# Mutating a nanobody against a MOSC domain-containing protein

The surface covered by this nanobody is made mostly of β-strands and belongs to a MOSC domain-containing protein from Hyphomicrobiales. It includes a stretch rich in aspartate and glutamate, a patch of hydrophobic side chains, and a short loop leading into a strand with exposed backbone.

Target sequence: MIEITIFPMRSLPDGSATIAERPIDPEFWDVLVQDDNGELLDEKEDLETYGAAEAAVGLFLLKYPDASVDYH

Starting nanobody sequence: QVQLVETGGGLVQPGGSLRLSCTASGFKVYRRNTHWVRQAPGKGLEWLSSIGGSSGITSYADSVKGRFTISRDNAKNTLYLQMNSLQPDDTAVYFCARDGHLLGQGGRIYWGQGTQVTVSS

The predicted pose of the binder on its target:
């Protein structure tokens, strides 16, 4: 099964990016497309709004029409 | 999809200068750590320089300090490597790279295709 996931993201002091876990507010969003083995099939990263992440999901569903979507 | 495309390689005489560019897509250069790495003929990969995504902090290998400068243009989503005082042993394929996604399989590094730099008389 192919899964499309929106991840809330934030920056760390060393300049890297990580998941923004509650209660931390996200700064940007990544959308990953992965198979059952966790293999990354596609992605769109560093989206500035949740709406941009939703738009990316819509485009990925054209390419992966049977994918499940996980909204975090 | 994340892509990195290097340009600007070529033939240069010893003592010369060259600027490499790396145009990124699928991510923002100001959000992810990026790197320049080279591979000389028959040799392994050699890390040269990095710039922190949100931090902008730069670092350099001792072999290139004072000669090479990493920079970027966030509006163009492009990373640069300015190379001065080039010598024959700087001959290599030069790659830009980005840290792997923490949540992707194994955190695989994203690589460009590379650009050839040849320093010869």
């Amino acid at each position: 099964m192919i899964e499309i996931t929106i991840f809330p993201m934030r920056s760390l002091p060393d300049g890297s990016a990580t998941i923004a876990e509650r209660p931390i507010d996200p700064e940007f969003w990544d959308v990953l497309v992965q198979d059952d083995n966790g293999e990354l099939l596609d992605e769109k990263e560093d989206l500035e709004t949740y709406g941009a992440a939703e738009a990316a999901v819509g485009l990925f569903l054209l390419k992966y029409p049977d994918a499940s979507v996980d909204y975090h | 999809q994340v892509q990195l495309v290097e340009t600007g390689g070529g033939l240069v005489q010893p003592g010369g200068s060259l600027r490499l560019s790396c145009t990124a897509s699928g991510f923002k250069v100001y959000r992810r750590n990026t790197h320049w790495v080279r591979q000389a003929p028959g040799k392994g990969l050699e890390w040269l320089s990095s710039i922190g995504g949100s931090s902008g902090i730069t670092s350099y290998a001792d072999s290139v300090k004072g000669r090479f400068t990493i920079s970027r243009d966030n509006a163009k989503n492009t990373l640069y490597l300015q190379m001065n005082s080039l010598q024959p042993d700087d001959t290599a394929v030069y790659f830009c790279a980005r840290d792997g996604h923490l949540l992707g399989q194994g955190g695989r590094i994203y690589w460009g295709q590379g650009t050839q730099v040849t320093v010869s008389s």

Residues are numbered sequentially along each chain, without an antibody numbering scheme. Every structure and outcome here came from computed predictions of the interface, and no affinity was measured.

In the starting model, the nanobody's first binding loop, CDR1, lay against the acidic target residues E27, D30, E45, D46 and E48. CDR2 met the target backbone at D14 and G15, while CDR3 reached both acidic residues and the target's hydrophobic F7, I19 and L32. Each step made one mutation in the current lead, meaning the best design so far, and was compared with it.

Step 1. K28R, in CDR1, left predicted binding essentially unchanged. The lysine had rested against target D46 and hydrogen-bonded to it through its own backbone, and arginine did the same. Both side chains are long and positive, which probably made them interchangeable beside this acidic residue. The starting design remained the current lead.

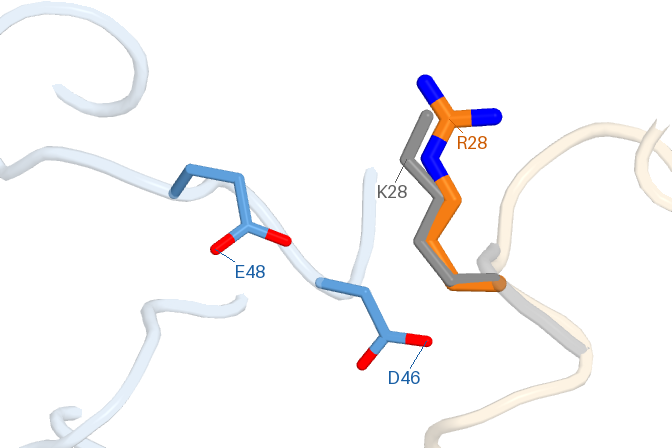
Nanobody mutation K28R beside target D46 and E48, with the old side chain in gray, the new one in orange and target residues in blue. Dashes in these pictures mark polar contacts in a single prediction; the text goes by what most predictions agree on, which may be fewer bonds.

Step 2. S54N, in CDR2, ranked lower and was set aside. The serine's backbone had formed a hydrogen bond with the backbone of target G15. The variant could not be placed reliably on the target, so its contacts are unknown, but the larger asparagine may have been hard to fit where the chains run so close.

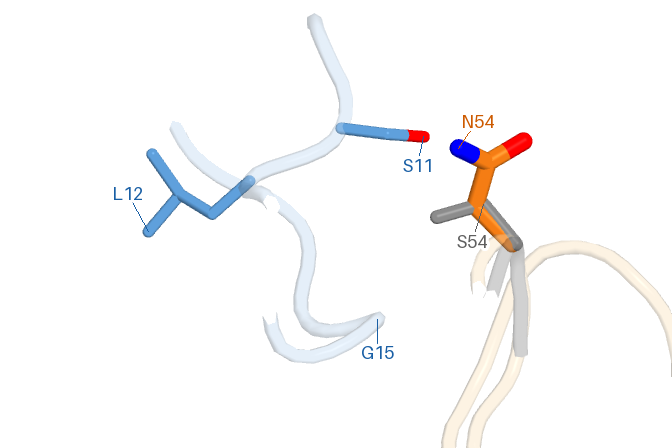
S54N shown with target S11, L12 and G15.

Step 3. G53S gave a poorer predicted binder, and the glycine stayed. This CDR2 residue had also bonded backbone to backbone with target G15, whereas the serine variant had no dependable bound model. Glycine fits tight spaces and adopts backbone angles that other residues resist, and either property could have mattered here.

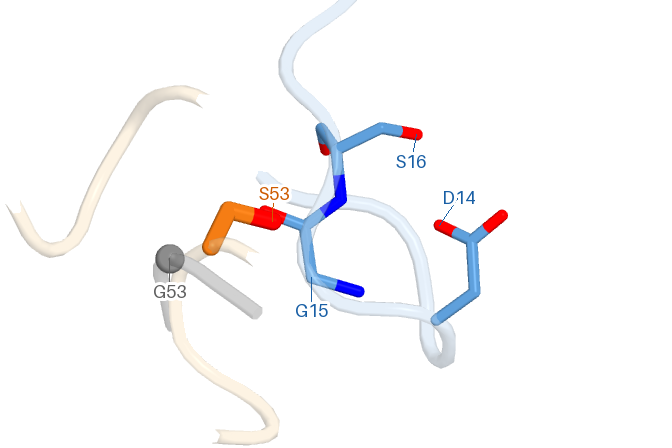
G53S shown with target D14, G15 and S16.

Step 4. With R31N, in CDR1, predicted binding was reduced, so the mutation was dropped. The arginine had formed salt bridges with target E27 and E48 and lain against F28 and D46. The variant's position on the target was uncertain, but a short, neutral asparagine would be expected to lack both the reach and the charge for those interactions.

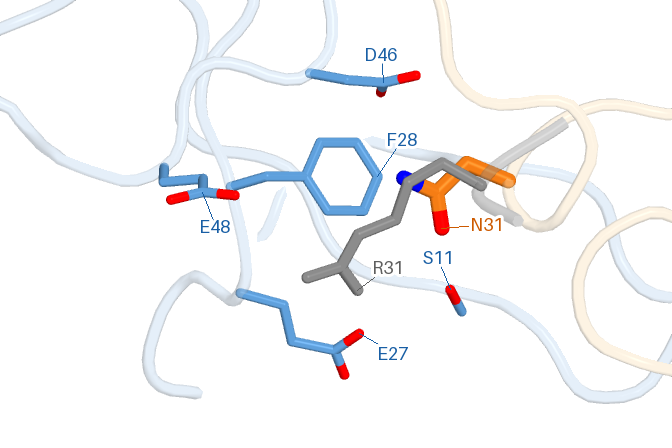
R31N among target S11, E27, F28, D46 and E48.

Step 5. N33Q, also in CDR1, ranked lower and was not kept. The asparagine had sat against target S16. Glutamine carries the same amide on a chain one carbon longer, so length may have been the problem, although the modelled complex was too uncertain to show this.

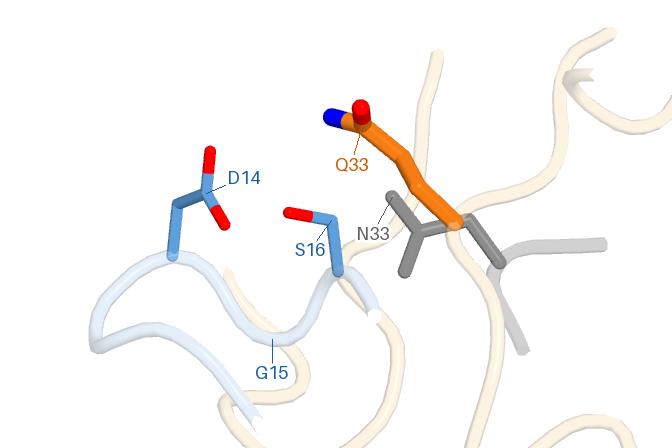
N33Q near target D14, G15 and S16.

Step 6. S55N, in CDR2, gave a better predicted binder, which became the current lead. The serine had hydrogen-bonded to the backbone of target D14. Asparagine kept that interaction, bonded to the backbone of target P13 as well, and settled against G15. Its amide extends farther than a serine hydroxyl, which probably let it engage more of the loop's exposed backbone.

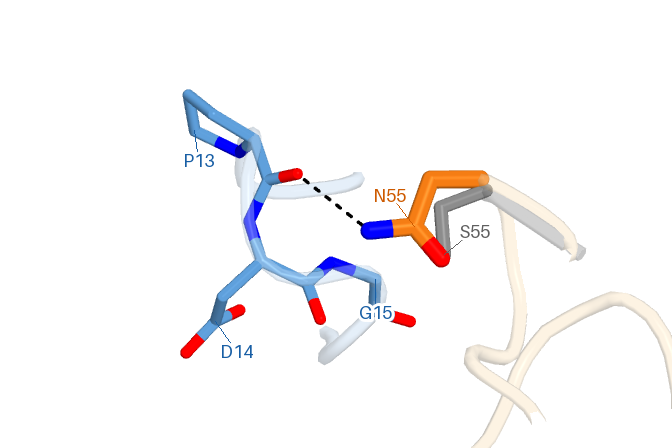
S55N beside target P13, D14 and G15.

Step 7. L102P, in CDR3, improved predicted binding and was carried forward with S55N. Leucine had only grazed target A17 and T18, and proline made similarly faint contact with these and with M9, so the contacts do not explain the gain. One possibility is that proline, whose ring restricts the backbone, steadied the loop between the nanobody's interface residues H101 and L103.

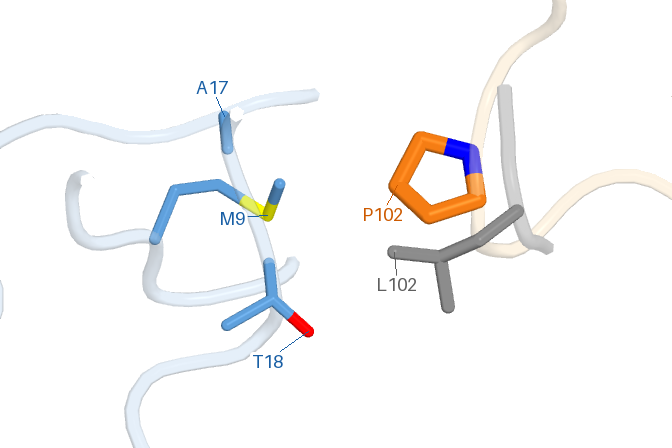
L102P near target M9, A17 and T18.

Step 8. R98N, in CDR3, ranked far lower and was discarded. The arginine's salt bridge with target E45 disappeared, and asparagine found no lasting contact. Nanobody F27 and H101 also lost touch with that glutamate, and L103 lost its backbone hydrogen bond to target Q34. New contacts from H101 to target F7, M9 and I19 did not compensate. The salt bridge thus appeared to hold the surrounding interface in place as well.

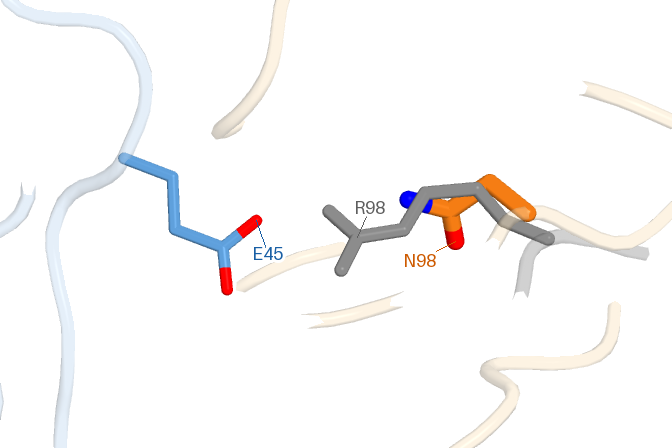
R98N shown with target E45.

Step 9. R32H, in CDR1, made a much poorer predicted binder, leaving the current lead as it was. The arginine had lain against target A17 and formed salt bridges with D30, E45 and D46. No trustworthy bound arrangement emerged for the variant. Histidine is shorter and mostly uncharged at neutral pH, so it probably could not satisfy this cluster of carboxylates.

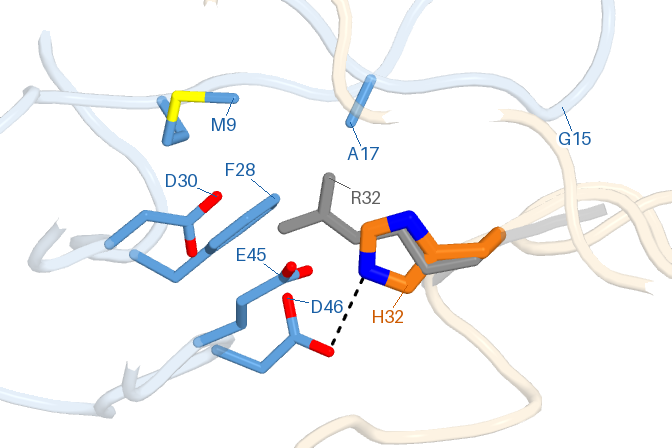
R32H among target residues including A17, D30, E45 and D46.

Step 10. After G104R, in CDR3, predicted binding was about the same, and the glycine was retained. Glycine had only brushed target Q34, while arginine leaned on target L40 without forming a salt bridge. Nanobody L103 meanwhile lost its backbone hydrogen bond to target Q34, so gain and loss may have cancelled. Extra positive charge brought no evident benefit here, despite the acidic surface.

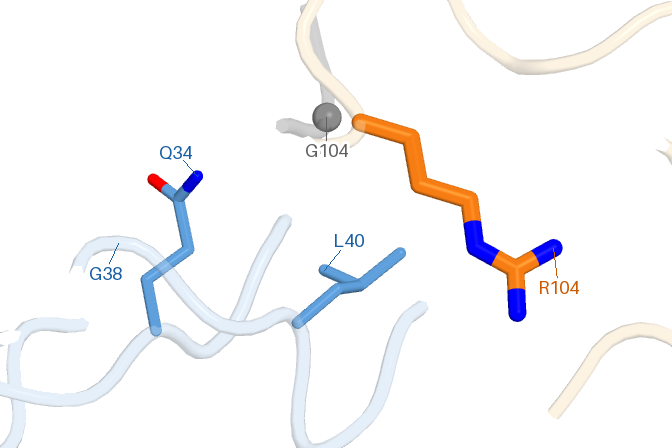
G104R near target Q34, G38 and L40.

Step 11. Y110L, at the end of CDR3, ranked lower and was not adopted. Tyrosine had both rested against target E43 and hydrogen-bonded to it, whereas leucine made no persistent contact. Being shorter and lacking a hydroxyl, leucine was presumably a poor partner for the glutamate. New contacts of nanobody V2 with target E45 and of nanobody N33 with target G15 did not make up the difference.

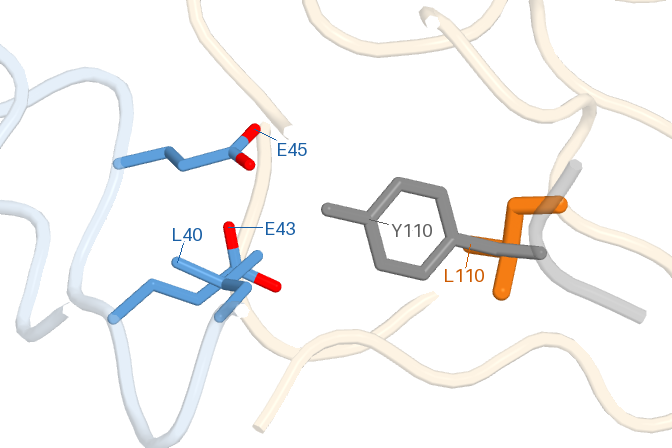
Y110L beside target L40, E43 and E45.

Step 12. S54D reduced predicted binding, so the serine stayed. Aspartate preserved the backbone hydrogen bond with target G15 and added contact with S11, but the neighbouring nanobody residue N55 no longer sat against G15. The larger side chain may have nudged CDR2 out of its close fit, and a negative charge may also have been unwelcome on an acidic target.

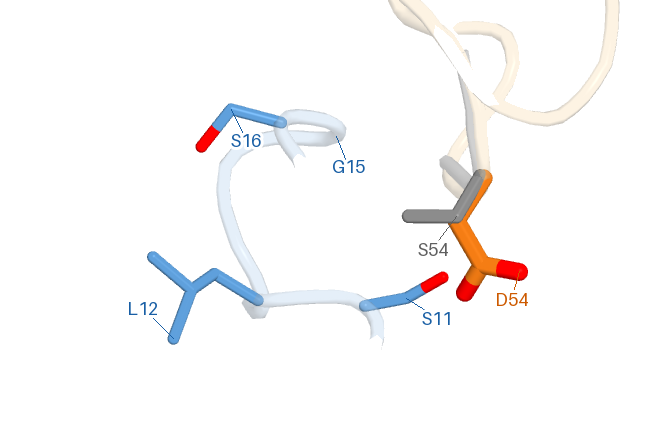
S54D shown with target S11, L12, G15 and S16.

Step 13. R31Y was a poorer predicted binder than the current lead and was set aside. In that lead, the arginine formed a salt bridge with target E27 and lay against F28 and D46. Tyrosine kept the latter contacts but lost the salt bridge, and a new hydrogen bond from nanobody Q105 to the backbone of target E39 did not offset this. Together with R31N, the result suggested that the position needed charge as well as bulk.

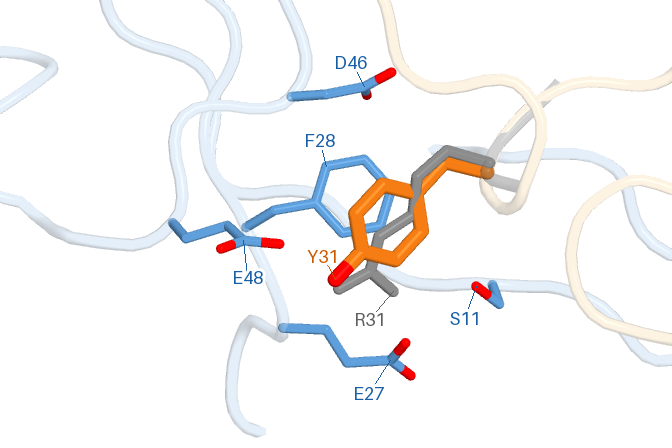
R31Y among target S11, E27, F28, D46 and E48.

Step 14. S54N, now made in a lead carrying S55N and L102P, again ranked lower and was dropped. This time the contacts could be read: asparagine touched target S11 but lost the backbone hydrogen bond with G15, and nanobody N55 lost its contact with that glycine. Since neutral asparagine and charged aspartate both fell behind serine, size or shape was a likelier shared cause than charge.

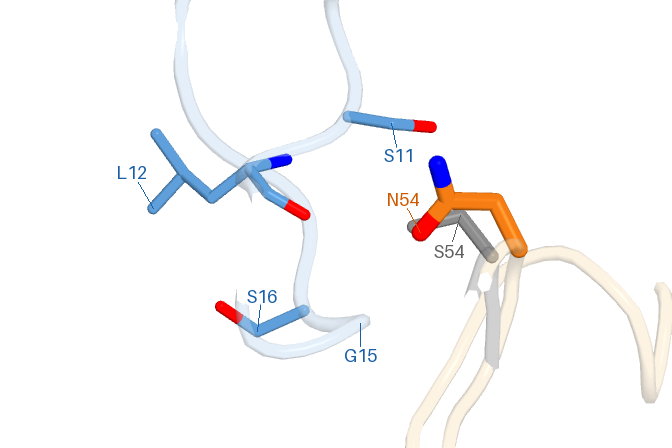
S54N shown with target S11, L12, G15 and S16.

Step 15. R32N greatly reduced predicted binding and was rejected. It removed the side chain that had bridged target D30, E45 and D46 and touched A17, and the resulting complex could not be modelled with confidence. Asparagine, like histidine, can donate hydrogen bonds, so polarity alone seemed unable to replace arginine's long reach and positive charge.

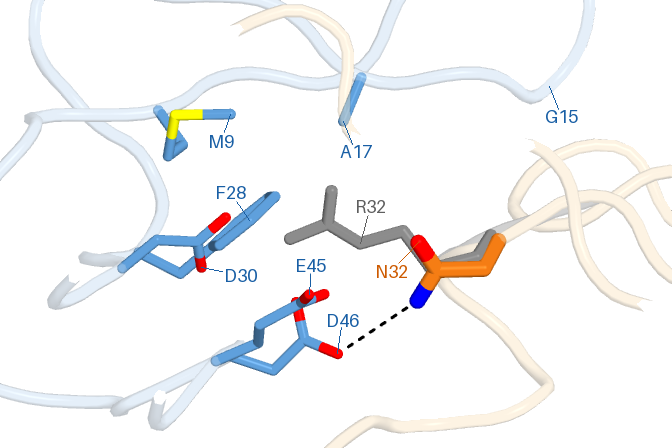
R32N among target residues including A17, D30, E45 and D46.

Step 16. H101I, in CDR3, ranked lower, and the histidine was kept. It had hydrogen-bonded to target D30 and fitted against L32 and E45, while isoleucine held no stable contact. Nanobody F27 also parted from target E45, and L103 lost its backbone bond to target Q34. A flat, polar ring probably suited this partly acidic, partly hydrophobic spot better than a branched hydrocarbon.

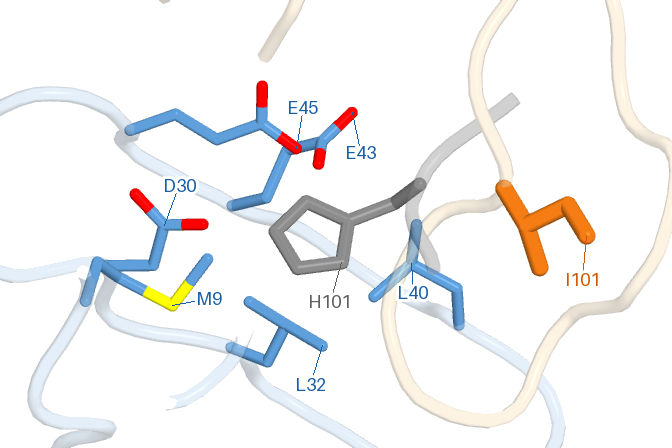
H101I among target residues including D30, L32 and E45.

Step 17. N55W produced a far poorer predicted binder and was discarded. Tryptophan lay against target P13 but gave up the asparagine's hydrogen bonds to the P13 and D14 backbone, along with its contact with G15. Nanobody S54 also lost its backbone bond with target G15. The bulky ring probably held CDR2 away from a loop that serine and asparagine could both approach closely.

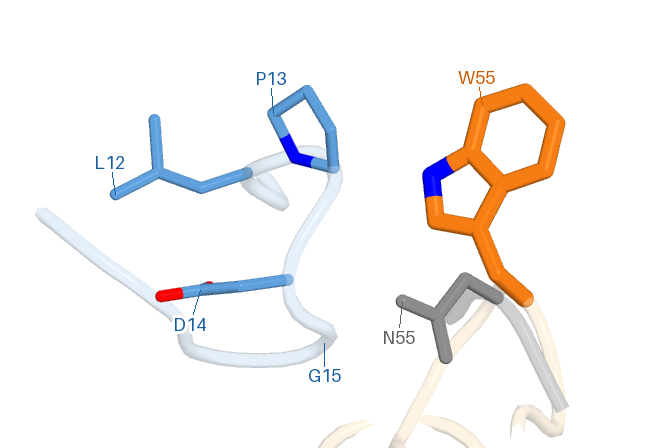
N55W beside target L12, P13, D14 and G15.

Step 18. G26S, in CDR1, ranked higher and joined the current lead. Serine kept the glycine's backbone hydrogen bond with the backbone of target E45, and nanobody V2 gained a backbone hydrogen bond to target E43. The new side chain showed no target contact of its own, so the benefit may have been indirect, perhaps through steadying the start of CDR1 and the nearby N-terminus.

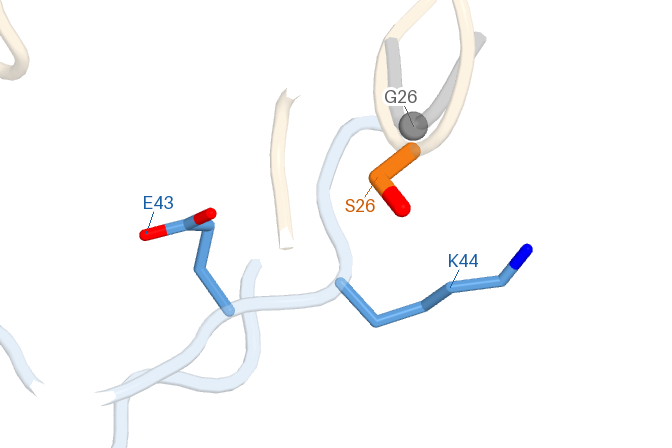
G26S near target E43 and K44.

The best design overall carried G26S/S55N/L102P. It ranked far higher than the starting nanobody, and its interface was predicted with confidence.

Final nanobody sequence: QVQLVETGGGLVQPGGSLRLSCTASSFKVYRRNTHWVRQAPGKGLEWLSSIGGSNGITSYADSVKGRFTISRDNAKNTLYLQMNSLQPDDTAVYFCARDGHPLGQGGRIYWGQGTQVTVSS

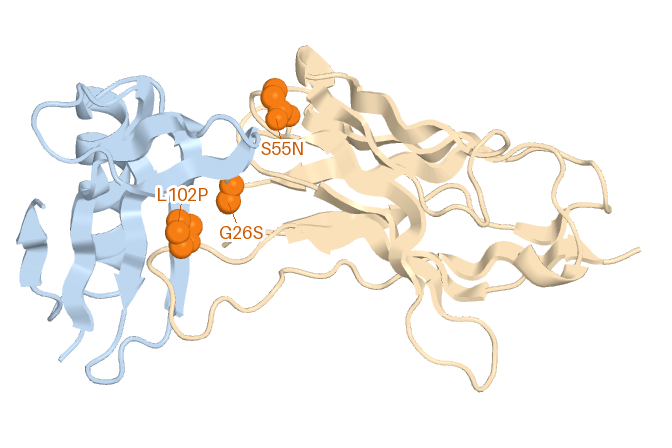
The whole final complex, with the target in pale blue, the nanobody in pale orange and the side chains of G26S/S55N/L102P as orange spheres.

The predictions favor a binder that meets this target's acidic strands with well-placed arginines. Nanobody R32, facing target D30, E45 and D46, and nanobody R98, facing target E45, were especially costly to replace, and R31 was preferred opposite target E27. Hydrogen-bonding rings complemented them, with nanobody H101 at target D30 and nanobody Y110 at target E43. Either lysine or arginine served at position 28. Nanobody L103 covered target F7 and I19, although it was never varied.

Along the target backbone from P13 to G15, the predictions favor a compact CDR2, with glycine at 53, serine at 54 and asparagine at 55. They also favor serine at nanobody position 26 and proline at 102, possibly for their effects on loop shape. They argue against neutral replacements for the salt-bridging arginines, aliphatic residues in place of the polar rings, larger side chains at 33, 53 or 54, and a bulky aromatic at 55.